The target is a TlpA family protein disulfide reductase from Geomonas.

Target sequence: MKSLKKTWRQLFALLVLCSAFAGGCVESSAPVSGKVAPAISGNDVSGEFFSLGQQKGKLVVLYFWSRKCCGDSLRLLDALAQKYGYRGLSVVGIEAGSATNDVLSFVKDAGIRFVILSDEHGMLSRMYQVAGFPTIFLIGQDGDVQRKISGEVRSDQLEKLVVQLLPR

Starting minibinder: GPEEGRRFGAFLNEQLLQFVRQQRKNGDGEVSLEEIERHLEQFLQQLLRPAKSPEEAEDYLEAFEKEIEKVRRRYARGELEALAAAQ

This is the structural model for those sequences.
Amino acid sequence: MKSLKKTWRQLFALLVLCSAFAGGCVESSAPVSGKVAPAISGNDVSGEFFSLGQQKGKLVVLYFWSRKCCGDSLRLLDALAQKYGYRGLSVVGIEAGSATNDVLSFVKDAGIRFVILSDEHGMLSRMYQVAGFPTIFLIGQDGDVQRKISGEVRSDQLEKLVVQLLPR
Amino acid sequence: GPEEGRRFGAFLNEQLLQFVRQQRKNGDGEVSLEEIERHLEQFLQQLLRPAKSPEEAEDYLEAFEKEIEKVRRRYARGELEALAAAQ
């Protein structure tokens, strides 16, 4: 029964190889080419009408999130929106599964100023094929998806991507 | 499953209400049935592409047809005007 000891060494070699690829999380944000972003329209949690189509001409950071896991990044996104809004950045949050009033209370308590919609029925998440939270889409000025980022992203890395995609 | 169809139906009803109200605010008055149908149909197309199975796609189609029939009846009865006037 010598195969068990060889299996252990093979598992160790696989763990080392997986460790060598562990730094690829940043590069997992490879561009999603050329697809028109699925339409979003309706009232935000404050009752103001929002349409993704009306954001043409702006770079859009579309942030799919949940109150249960990833509300902590909202303040960083709010800072990004304030910093680059004059350069044509729009930040839009889509909260998964909560009723509008619950989301409104949450974001008001956090002092968030950018547009937040409630995806109470999960249909926007389905249309965007969001498998987990958080997920970020960078939508170019023409309405096409430029990047999809699954999972947490560092704020400096997101800012770098935004600056690269903003018009001079 | 049936839950996916029910969720889509609820989504479509919310989209109907919000679309009719917004169109009344932006334009002179009348929202055509064709505009409403096109607006709602775009969401169906956006869901059919990523549908996980033929059964899930059928659930979305059934929910859409059910909601569209309700919209057509309400439009024919003039009941969409009441939605737009609810302020």
């Amino acid at each position: 029964m010598k195969s068990l000891k060889k299996t252990w060494r093979q598992l160790f070699a696989l763990l080392v190889l997986c460790s060598a690829f562990a730094g690829g999380c940043v590069e997992s944000s490879a561009p999603v080419s050329g697809k028109v972003a699925p339409a979003i329209s309706g009232n935000d949690v404050s009752g103001e009408f929002f349409s993704l189509g009306q954001q043409k001409g702006k770079l859009v950071v579309l942030y799919f999130w949940s109150r249960k896991c990833c509300g902590d990044s909202l303040r960083l996104l709010d800072a990004l929106a304030q910093k680059y809004g004059y350069r044509g950045l729009s930040v839009v949050g889509i909260e998964a599964g909560s009723a509008t009033n619950d989301v409104l209370s949450f974001v008001k308590d956090a002092g968030i100023r950018f547009v937040i919609l409630s995806d109470e029925h999960g249909m926007l998440s389905r249309m965007y094929q969001v498998a987990g939270f958080p997920t970020i889409f960078l939508i170019g000025q023409d309405g096409d998806v430029q990047r999809k980022i699954s999972g947490e992203v560092r704020s400096d890395q997101l800012e770098k991507l935004v600056v690269q995609l903003l018009p001079r | 499953g049936p839950e996916e169809g029910r969720r889509f139906g609820a989504f479509l009803n919310e989209q109907l209400l919000q679309f009719v109200r917004q169109q009344r605010k932006n334009g002179d008055g009348e929202v055509s049935l064709e505009e409403i149908e096109r607006h709602l149909e775009q969401f169906l197309q956006q869901l059919l592409r990523p549908a996980k199975s033929p059964e899930e796609a059928e659930d979305y189609l059934e929910a859409f047809e059910k909601e569209i029939e309700k919209v057509r009846r309400r439009y024919a009865r003039g009941e969409l005007e009441a939605l737009a006037a609810a302020q």

Every structure and binding change here is a computed prediction, not a measurement.

The first step makes the binder mutations Phe43Met and Gln46Trp in helix 2. Both original residues rest against the target's Met127, and Gln46 also touches target Pro38 and Ala39, hydrogen-bonding to the Ala39 backbone. The prediction is that the pair hurts binding, so the starting design remains the parent sequence, the best so far. Met43 keeps its contact, while Trp46 spreads over target Val36, Ala37, Pro38 and Met127. Its larger surface probably cannot make up for the lost hydrogen bond.

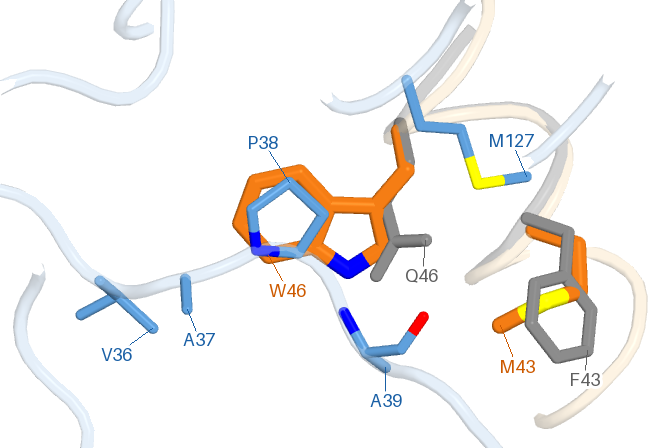
Gln46Trp and Phe43Met near target Pro38, Ala39 and Met127, with old side chains gray, new ones orange and target residues blue. Dashes in these pictures mark polar contacts in a single prediction; the text counts only contacts that most of the models share.

Step 2 tries Phe11Met and Gln22Leu in helix 1. Phe11 nestles against target Met123, Leu124 and Met127, and Gln22 touches target Phe49. Taken together, the mutations appear to disfavor predicted binding strongly. The variant cannot be placed reliably, so its contacts are unknown. A flexible methionine may be a poor substitute for a broad, rigid ring on this hydrophobic patch, though Gln22Leu could also contribute.

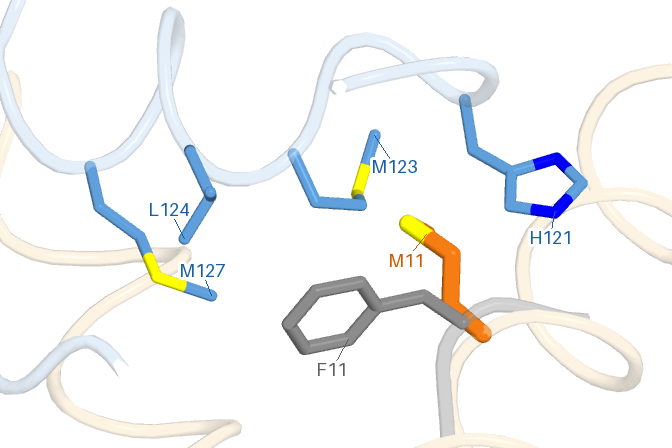
Phe11Met, overlaid on the parent pose, beside target His121, Met123, Leu124 and Met127.

Step 3 combines Glu4Tyr in helix 1 with Tyr60Arg in helix 3. Glu4 forms a salt bridge with target Arg126, while Tyr60 grazes target Met123 and Arg126. Against the target, this variant is predicted to perform far worse than the parent sequence. No dependable binding geometry emerges. Removing a negative charge and adding a positive one near Arg126 plausibly creates repulsion.

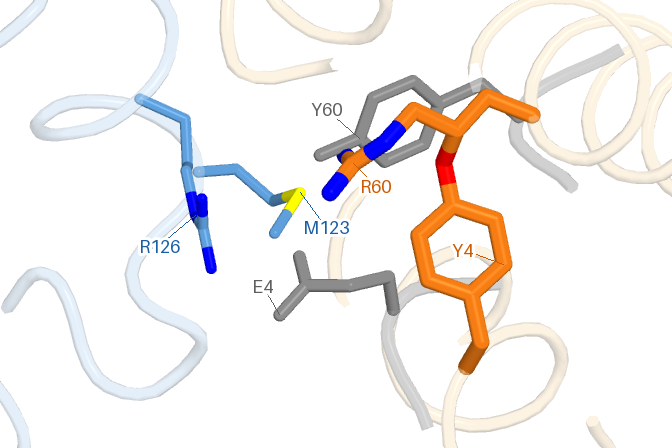
Glu4Tyr and Tyr60Arg, overlaid on the parent pose, beside target Met123 and Arg126.

Step 4 makes Arg7Leu and Glu14Ser in helix 1. Arg7 leans on target His121, and Glu14 hydrogen-bonds to it while sitting near the like-charged target Glu120. In the model, the pair seems to hurt binding. Leu7 still meets His121, but Ser14 holds no stable contact. Serine is probably too short for a hydrogen bond that may be worth the nearby repulsion.

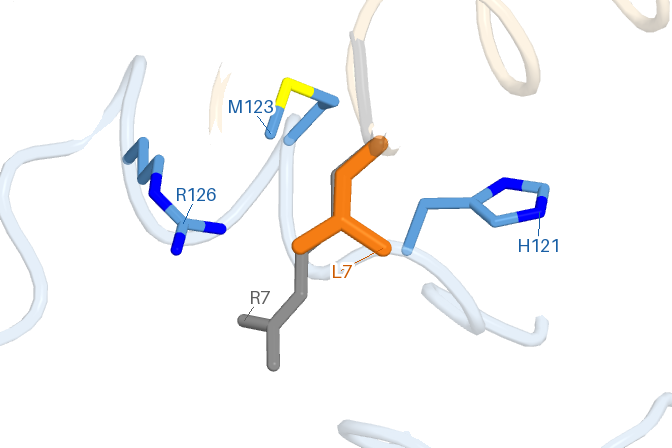
Arg7Leu with target His121, Met123 and Arg126.

Step 5 stays on helix 1 with Ala10Leu and Gln18Ala. Ala10 touches target His121, while Gln18 lies against target Gly42 and Asn43 and hydrogen-bonds to the Asn43 backbone. Together, the mutations appear to favor modelled binding, and both enter the parent sequence. Leu10 keeps the His121 contact, and Ala18 gives up the hydrogen bond to sit against target Gly42 and Phe49. Leucine may cover the histidine more fully, or alanine may allow a closer fit. This step cannot separate the two.

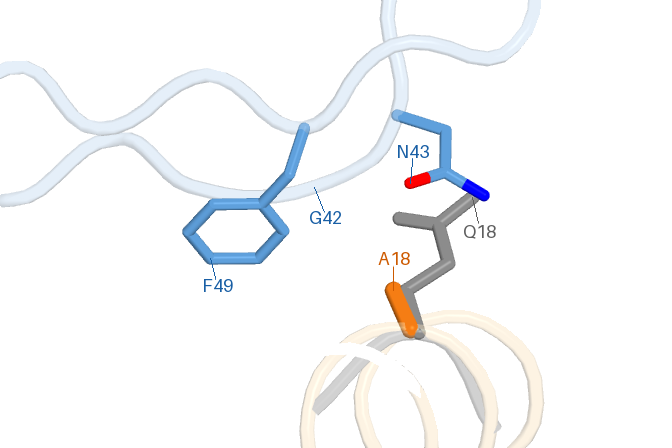
Gln18Ala with target Gly42, Asn43 and Phe49.

Step 6 pairs Leu10His, beside target His121, with Gln46Ile, at the hydrogen bond to target Ala39. The variant is expected to bind worse than the parent sequence. His10 still touches His121, and Ile46 keeps target Pro38 and Met127 but loses Ala39. Elsewhere, binder Glu58 gains a salt bridge with target Arg9, and binder Leu47 leaves target Met123. As with tryptophan, the missing backbone hydrogen bond is a likely cost.

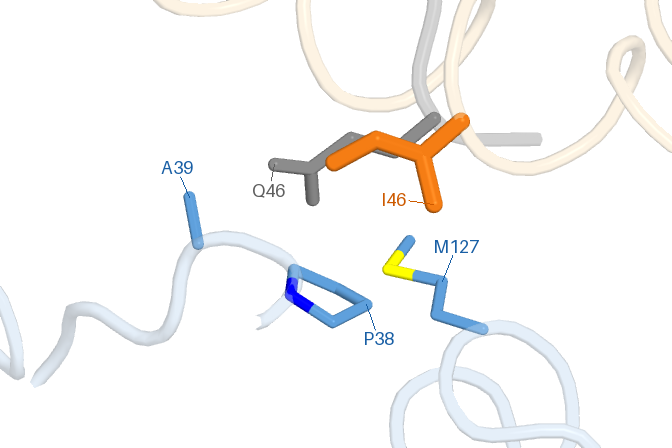
Gln46Ile with target Pro38, Ala39 and Met127.

Step 7 makes Gln15Asn in helix 1 and His39Ser in helix 2. Both original residues hydrogen-bond to target Ser41, and Gln15 also bonds to its backbone. The computed verdict is a large loss of binding. The binder's position becomes uncertain. Hydrogen bonds demand precise distances, so these shorter side chains, although polar, may fail to reach the target strand.

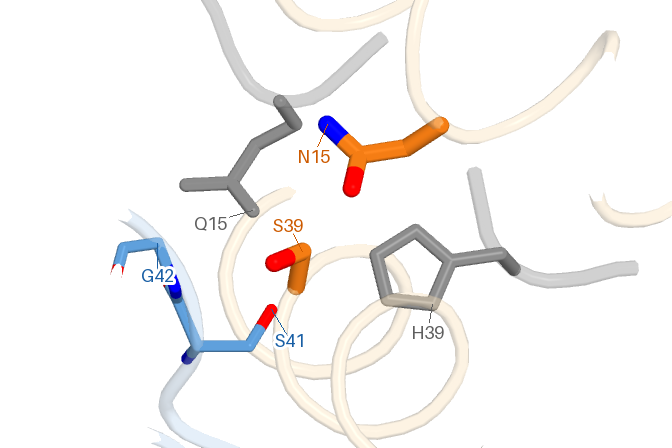
Gln15Asn and His39Ser, overlaid on the parent pose, beside target Ser41 and Gly42.

Step 8 tries Phe11Leu and Gln46Ser, replacing the ring on target Met123, Leu124 and Met127 and the amide bonded to target Ala39. As a pair, they appear to disfavor predicted binding sharply. There is no trustworthy complex to inspect. Both replacements of Phe11 now accompany large losses, suggesting that hydrophobicity alone is insufficient there, although each comes with another mutation.

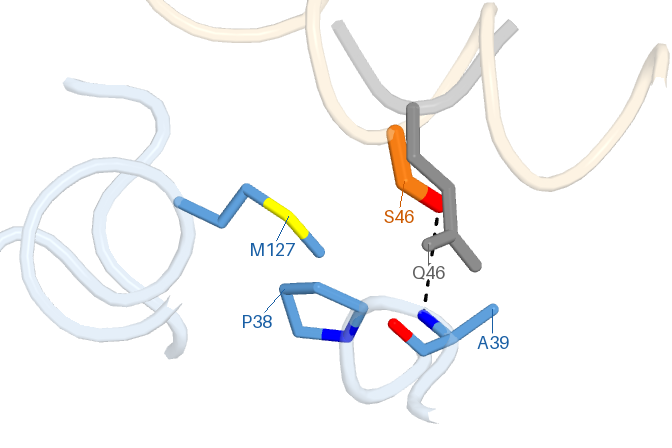
Gln46Ser with target Pro38, Ala39 and Met127.

Step 9 makes Leu61Lys and Glu62Lys in helix 3. Leu61 touches target Phe12, while Glu62 has no regular partner. The modelled variant performs on par with the parent sequence, which is kept whenever there is a tie. The binder shifts, and neither lysine settles on the target, so the Phe12 contact looks dispensable.

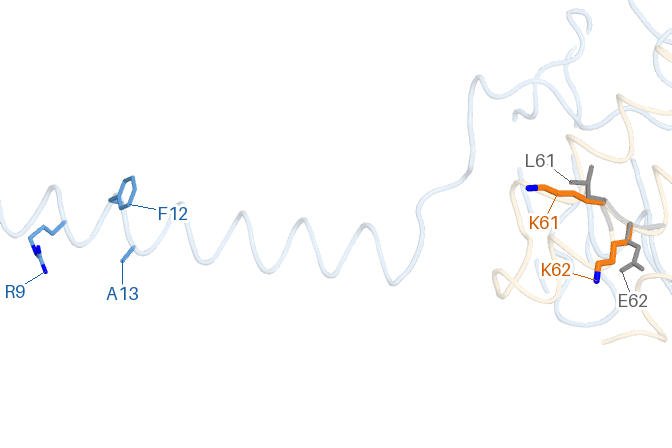
Leu61Lys and Glu62Lys with target Arg9, Phe12 and Ala13.

Step 10 combines Leu10Met with Gln45Met in helix 2. Leu10 rests on target His121, and Gln45 brushes target Val16. The pair seems not to matter for predicted binding. Met10 retains His121, probably serving much as leucine does, and Met45 reaches target Phe12 without evident benefit.

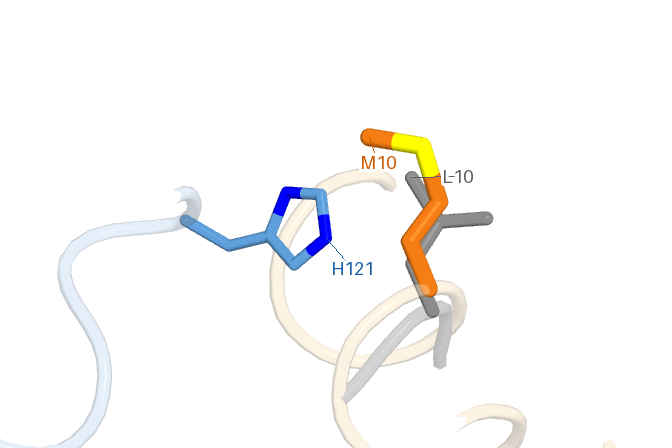
Leu10Met with target His121.

Step 11 makes Glu4Leu and Pro50Val. Glu4 supplies the salt bridge to target Arg126, and Pro50 in helix 2 touches target Gln129. Taken together, they appear to favor computed binding, and both join the parent sequence. Leu4 now lies against Arg126, Val50 keeps Gln129, and binder Lys52 no longer sits near the positive Arg126. Nonpolar packing, reduced repulsion or a backbone freed from proline could each help. The Glu4 salt bridge is evidently replaceable, which points to Tyr4 or Arg60 as the trouble in step 3.

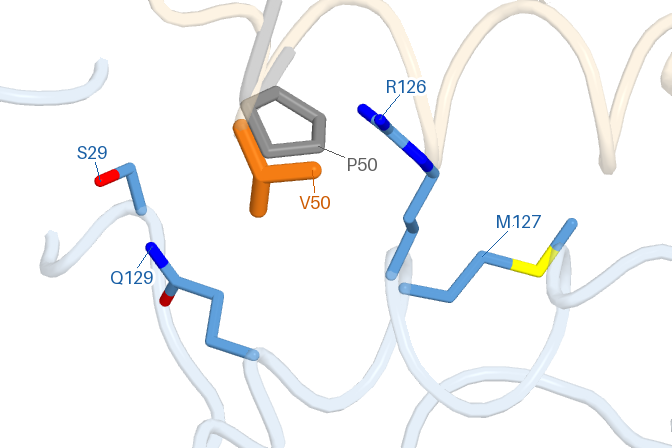
Pro50Val with target Ser29, Arg126, Met127 and Gln129.

Step 12 tries Gln22Asn and Phe43Gln, at residues touching target Phe49 and Met127 respectively. The variant is predicted to match the parent sequence. Asn22 keeps Phe49, Gln43 only skims Met127, and binder Gln15 loses a hydrogen bond to target Ser41. The ring at position 43 thus seems optional, which makes Gln46Trp the likelier culprit in step 1.

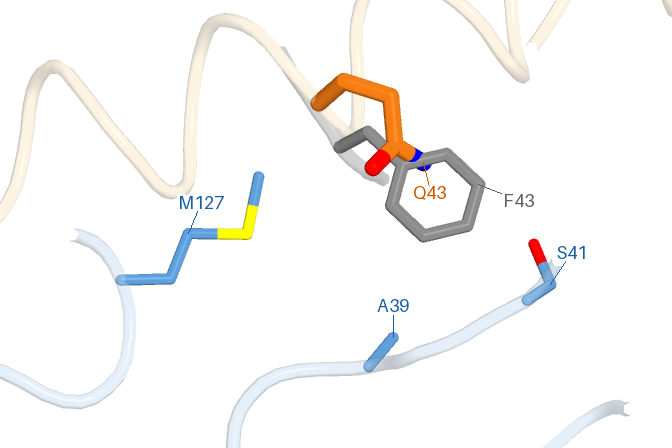
Phe43Gln with target Ala39, Ser41 and Met127.

Step 13 makes Glu62Asp and Ile68Met in helix 3. Glu62 now grazes target Arg9, while Ile68 has no lasting target contact. By prediction, these mutations make no real difference to binding. Neither new residue engages the target steadily, consistent with peripheral positions.

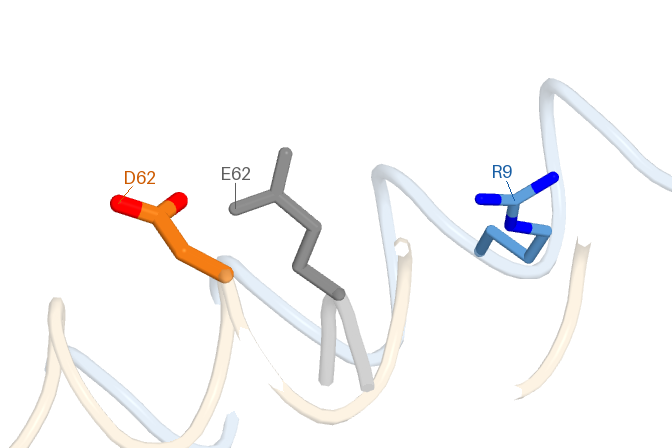
Glu62Asp with target Arg9.

Step 14 pairs Ile68Met with Lys25Arg in helix 1. Neither original residue has a stable partner on the target. The combination appears binding-neutral in the model. The replacements find no partners either, and their similar chemistry probably disturbs little.

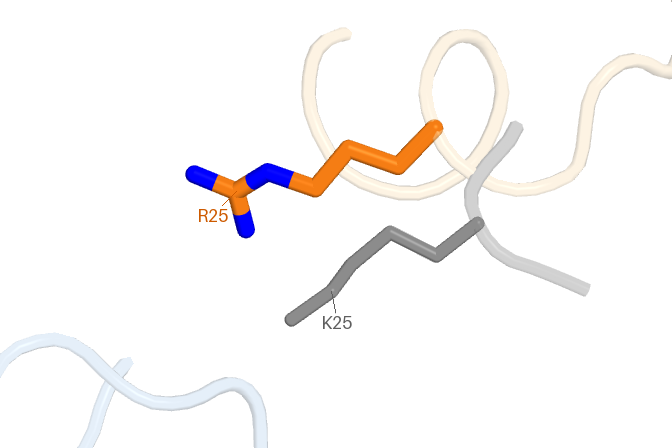
Lys25Arg, with no target residue near enough to draw.

Step 15 makes Gln45Glu and Pro54Arg. Gln45 lightly touches target Val16, and Pro54 in helix 3 sits against target Leu17. Predicted binding is level with the parent sequence. Glu45 meets target Phe12 and Arg54 just reaches target Phe21, suggesting that this hydrophobic target helix is undemanding.

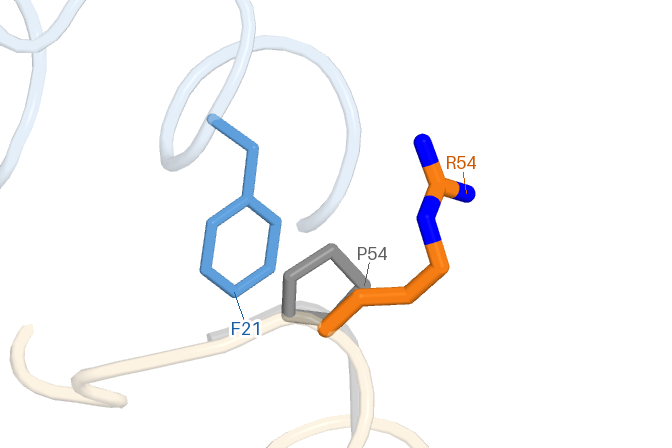
Pro54Arg with target Phe21.

Step 16 combines Gln22Asn, beside target Phe49, with Leu61Met, where leucine touches target Phe12 and Ala13. The computed verdict is little change in binding. Asn22 keeps Phe49, Met61 keeps only Phe12, and binder Leu47 loses target Met123. The lost contacts presumably contribute little.

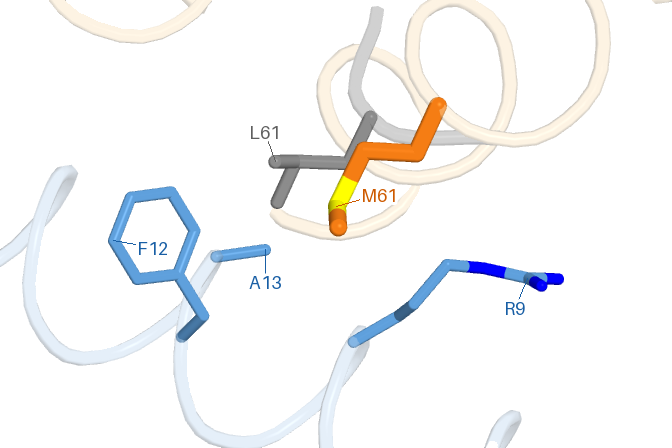
Leu61Met with target Arg9, Phe12 and Ala13.

Step 17 brings together Lys25Arg and Glu62Asp. Lys25 lacks a consistent contact, and Glu62 brushes target Arg9. Together they appear neutral for predicted binding. Arg25 remains free, while Asp62 forms a salt bridge with Arg9. That bridge is absent with the same mutation in step 13, so it is probably marginal.

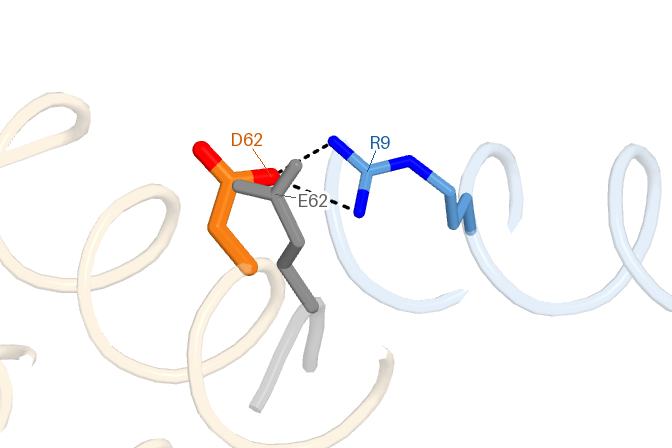
Glu62Asp beside target Arg9.

Step 18 pairs Gln22Asn with Glu41Arg in helix 2. Gln22 touches target Phe49, whereas binder Glu41 has no steady partner. The variant is expected to bind about as well as the parent sequence. Asn22 again retains Phe49, and Arg41 makes no stable contact, which likely explains why the charge reversal is tolerated.

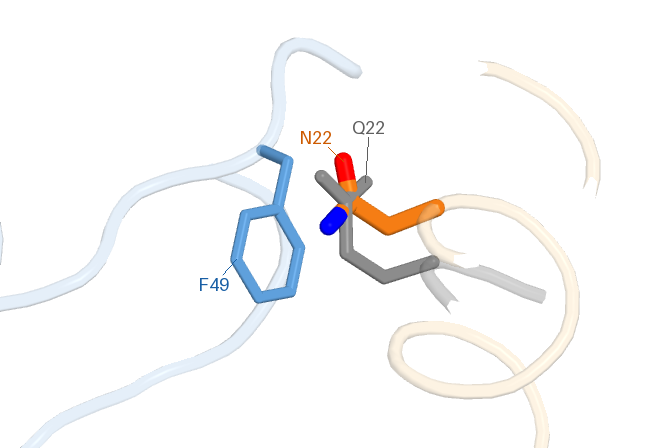
Gln22Asn with target Phe49.

The best design overall is the parent sequence from step 11. It carries Glu4Leu, Ala10Leu, Gln18Ala and Pro50Val, has a confidently modelled interface, and is predicted to bind better than the start.

Final sequence: GPELGRRFGLFLNEQLLAFVRQQRKNGDGEVSLEEIERHLEQFLQQLLRVAKSPEEAEDYLEAFEKEIEKVRRRYARGELEALAAAQ

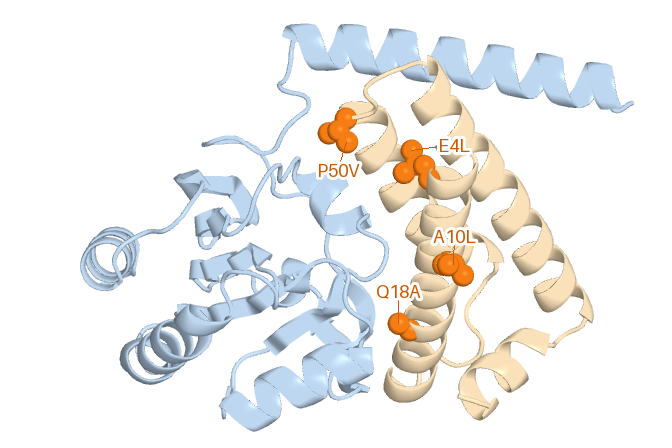
The final complex, with the target pale blue, the binder pale orange and side chains that differ from the start as orange spheres.

For this target, the predictions favor a hydrophobic anchor flanked by hydrogen bonds, though paired mutations make each residue's role an inference. Binder helices 1 and 2 appear to carry the interface. Position 11 favors an aromatic ring against target Met123, Leu124 and Met127. Around it belong polar side chains with enough reach: binder Gln15 and His39 for target Ser41, Gln46 for the target Ala39 backbone, and probably Glu14 for target His121.

At the edges, the predictions favor nonpolar binder residues: leucine or methionine at 10 on target His121 together with alanine at 18 on target Gly42 and Phe49, and leucine at 4 on target Arg126 together with valine at 50 on target Gln129. Binder position 22 accepts asparagine and 43 accepts glutamine, while the changes tried at 25, 41, 45, 54, 61, 62 and 68 offer little. The predictions argue against removing the Phe11 ring, shortening the hydrogen-bonding side chains, trading Gln46 for hydrophobic bulk and, probably, placing positive charge near target Arg126.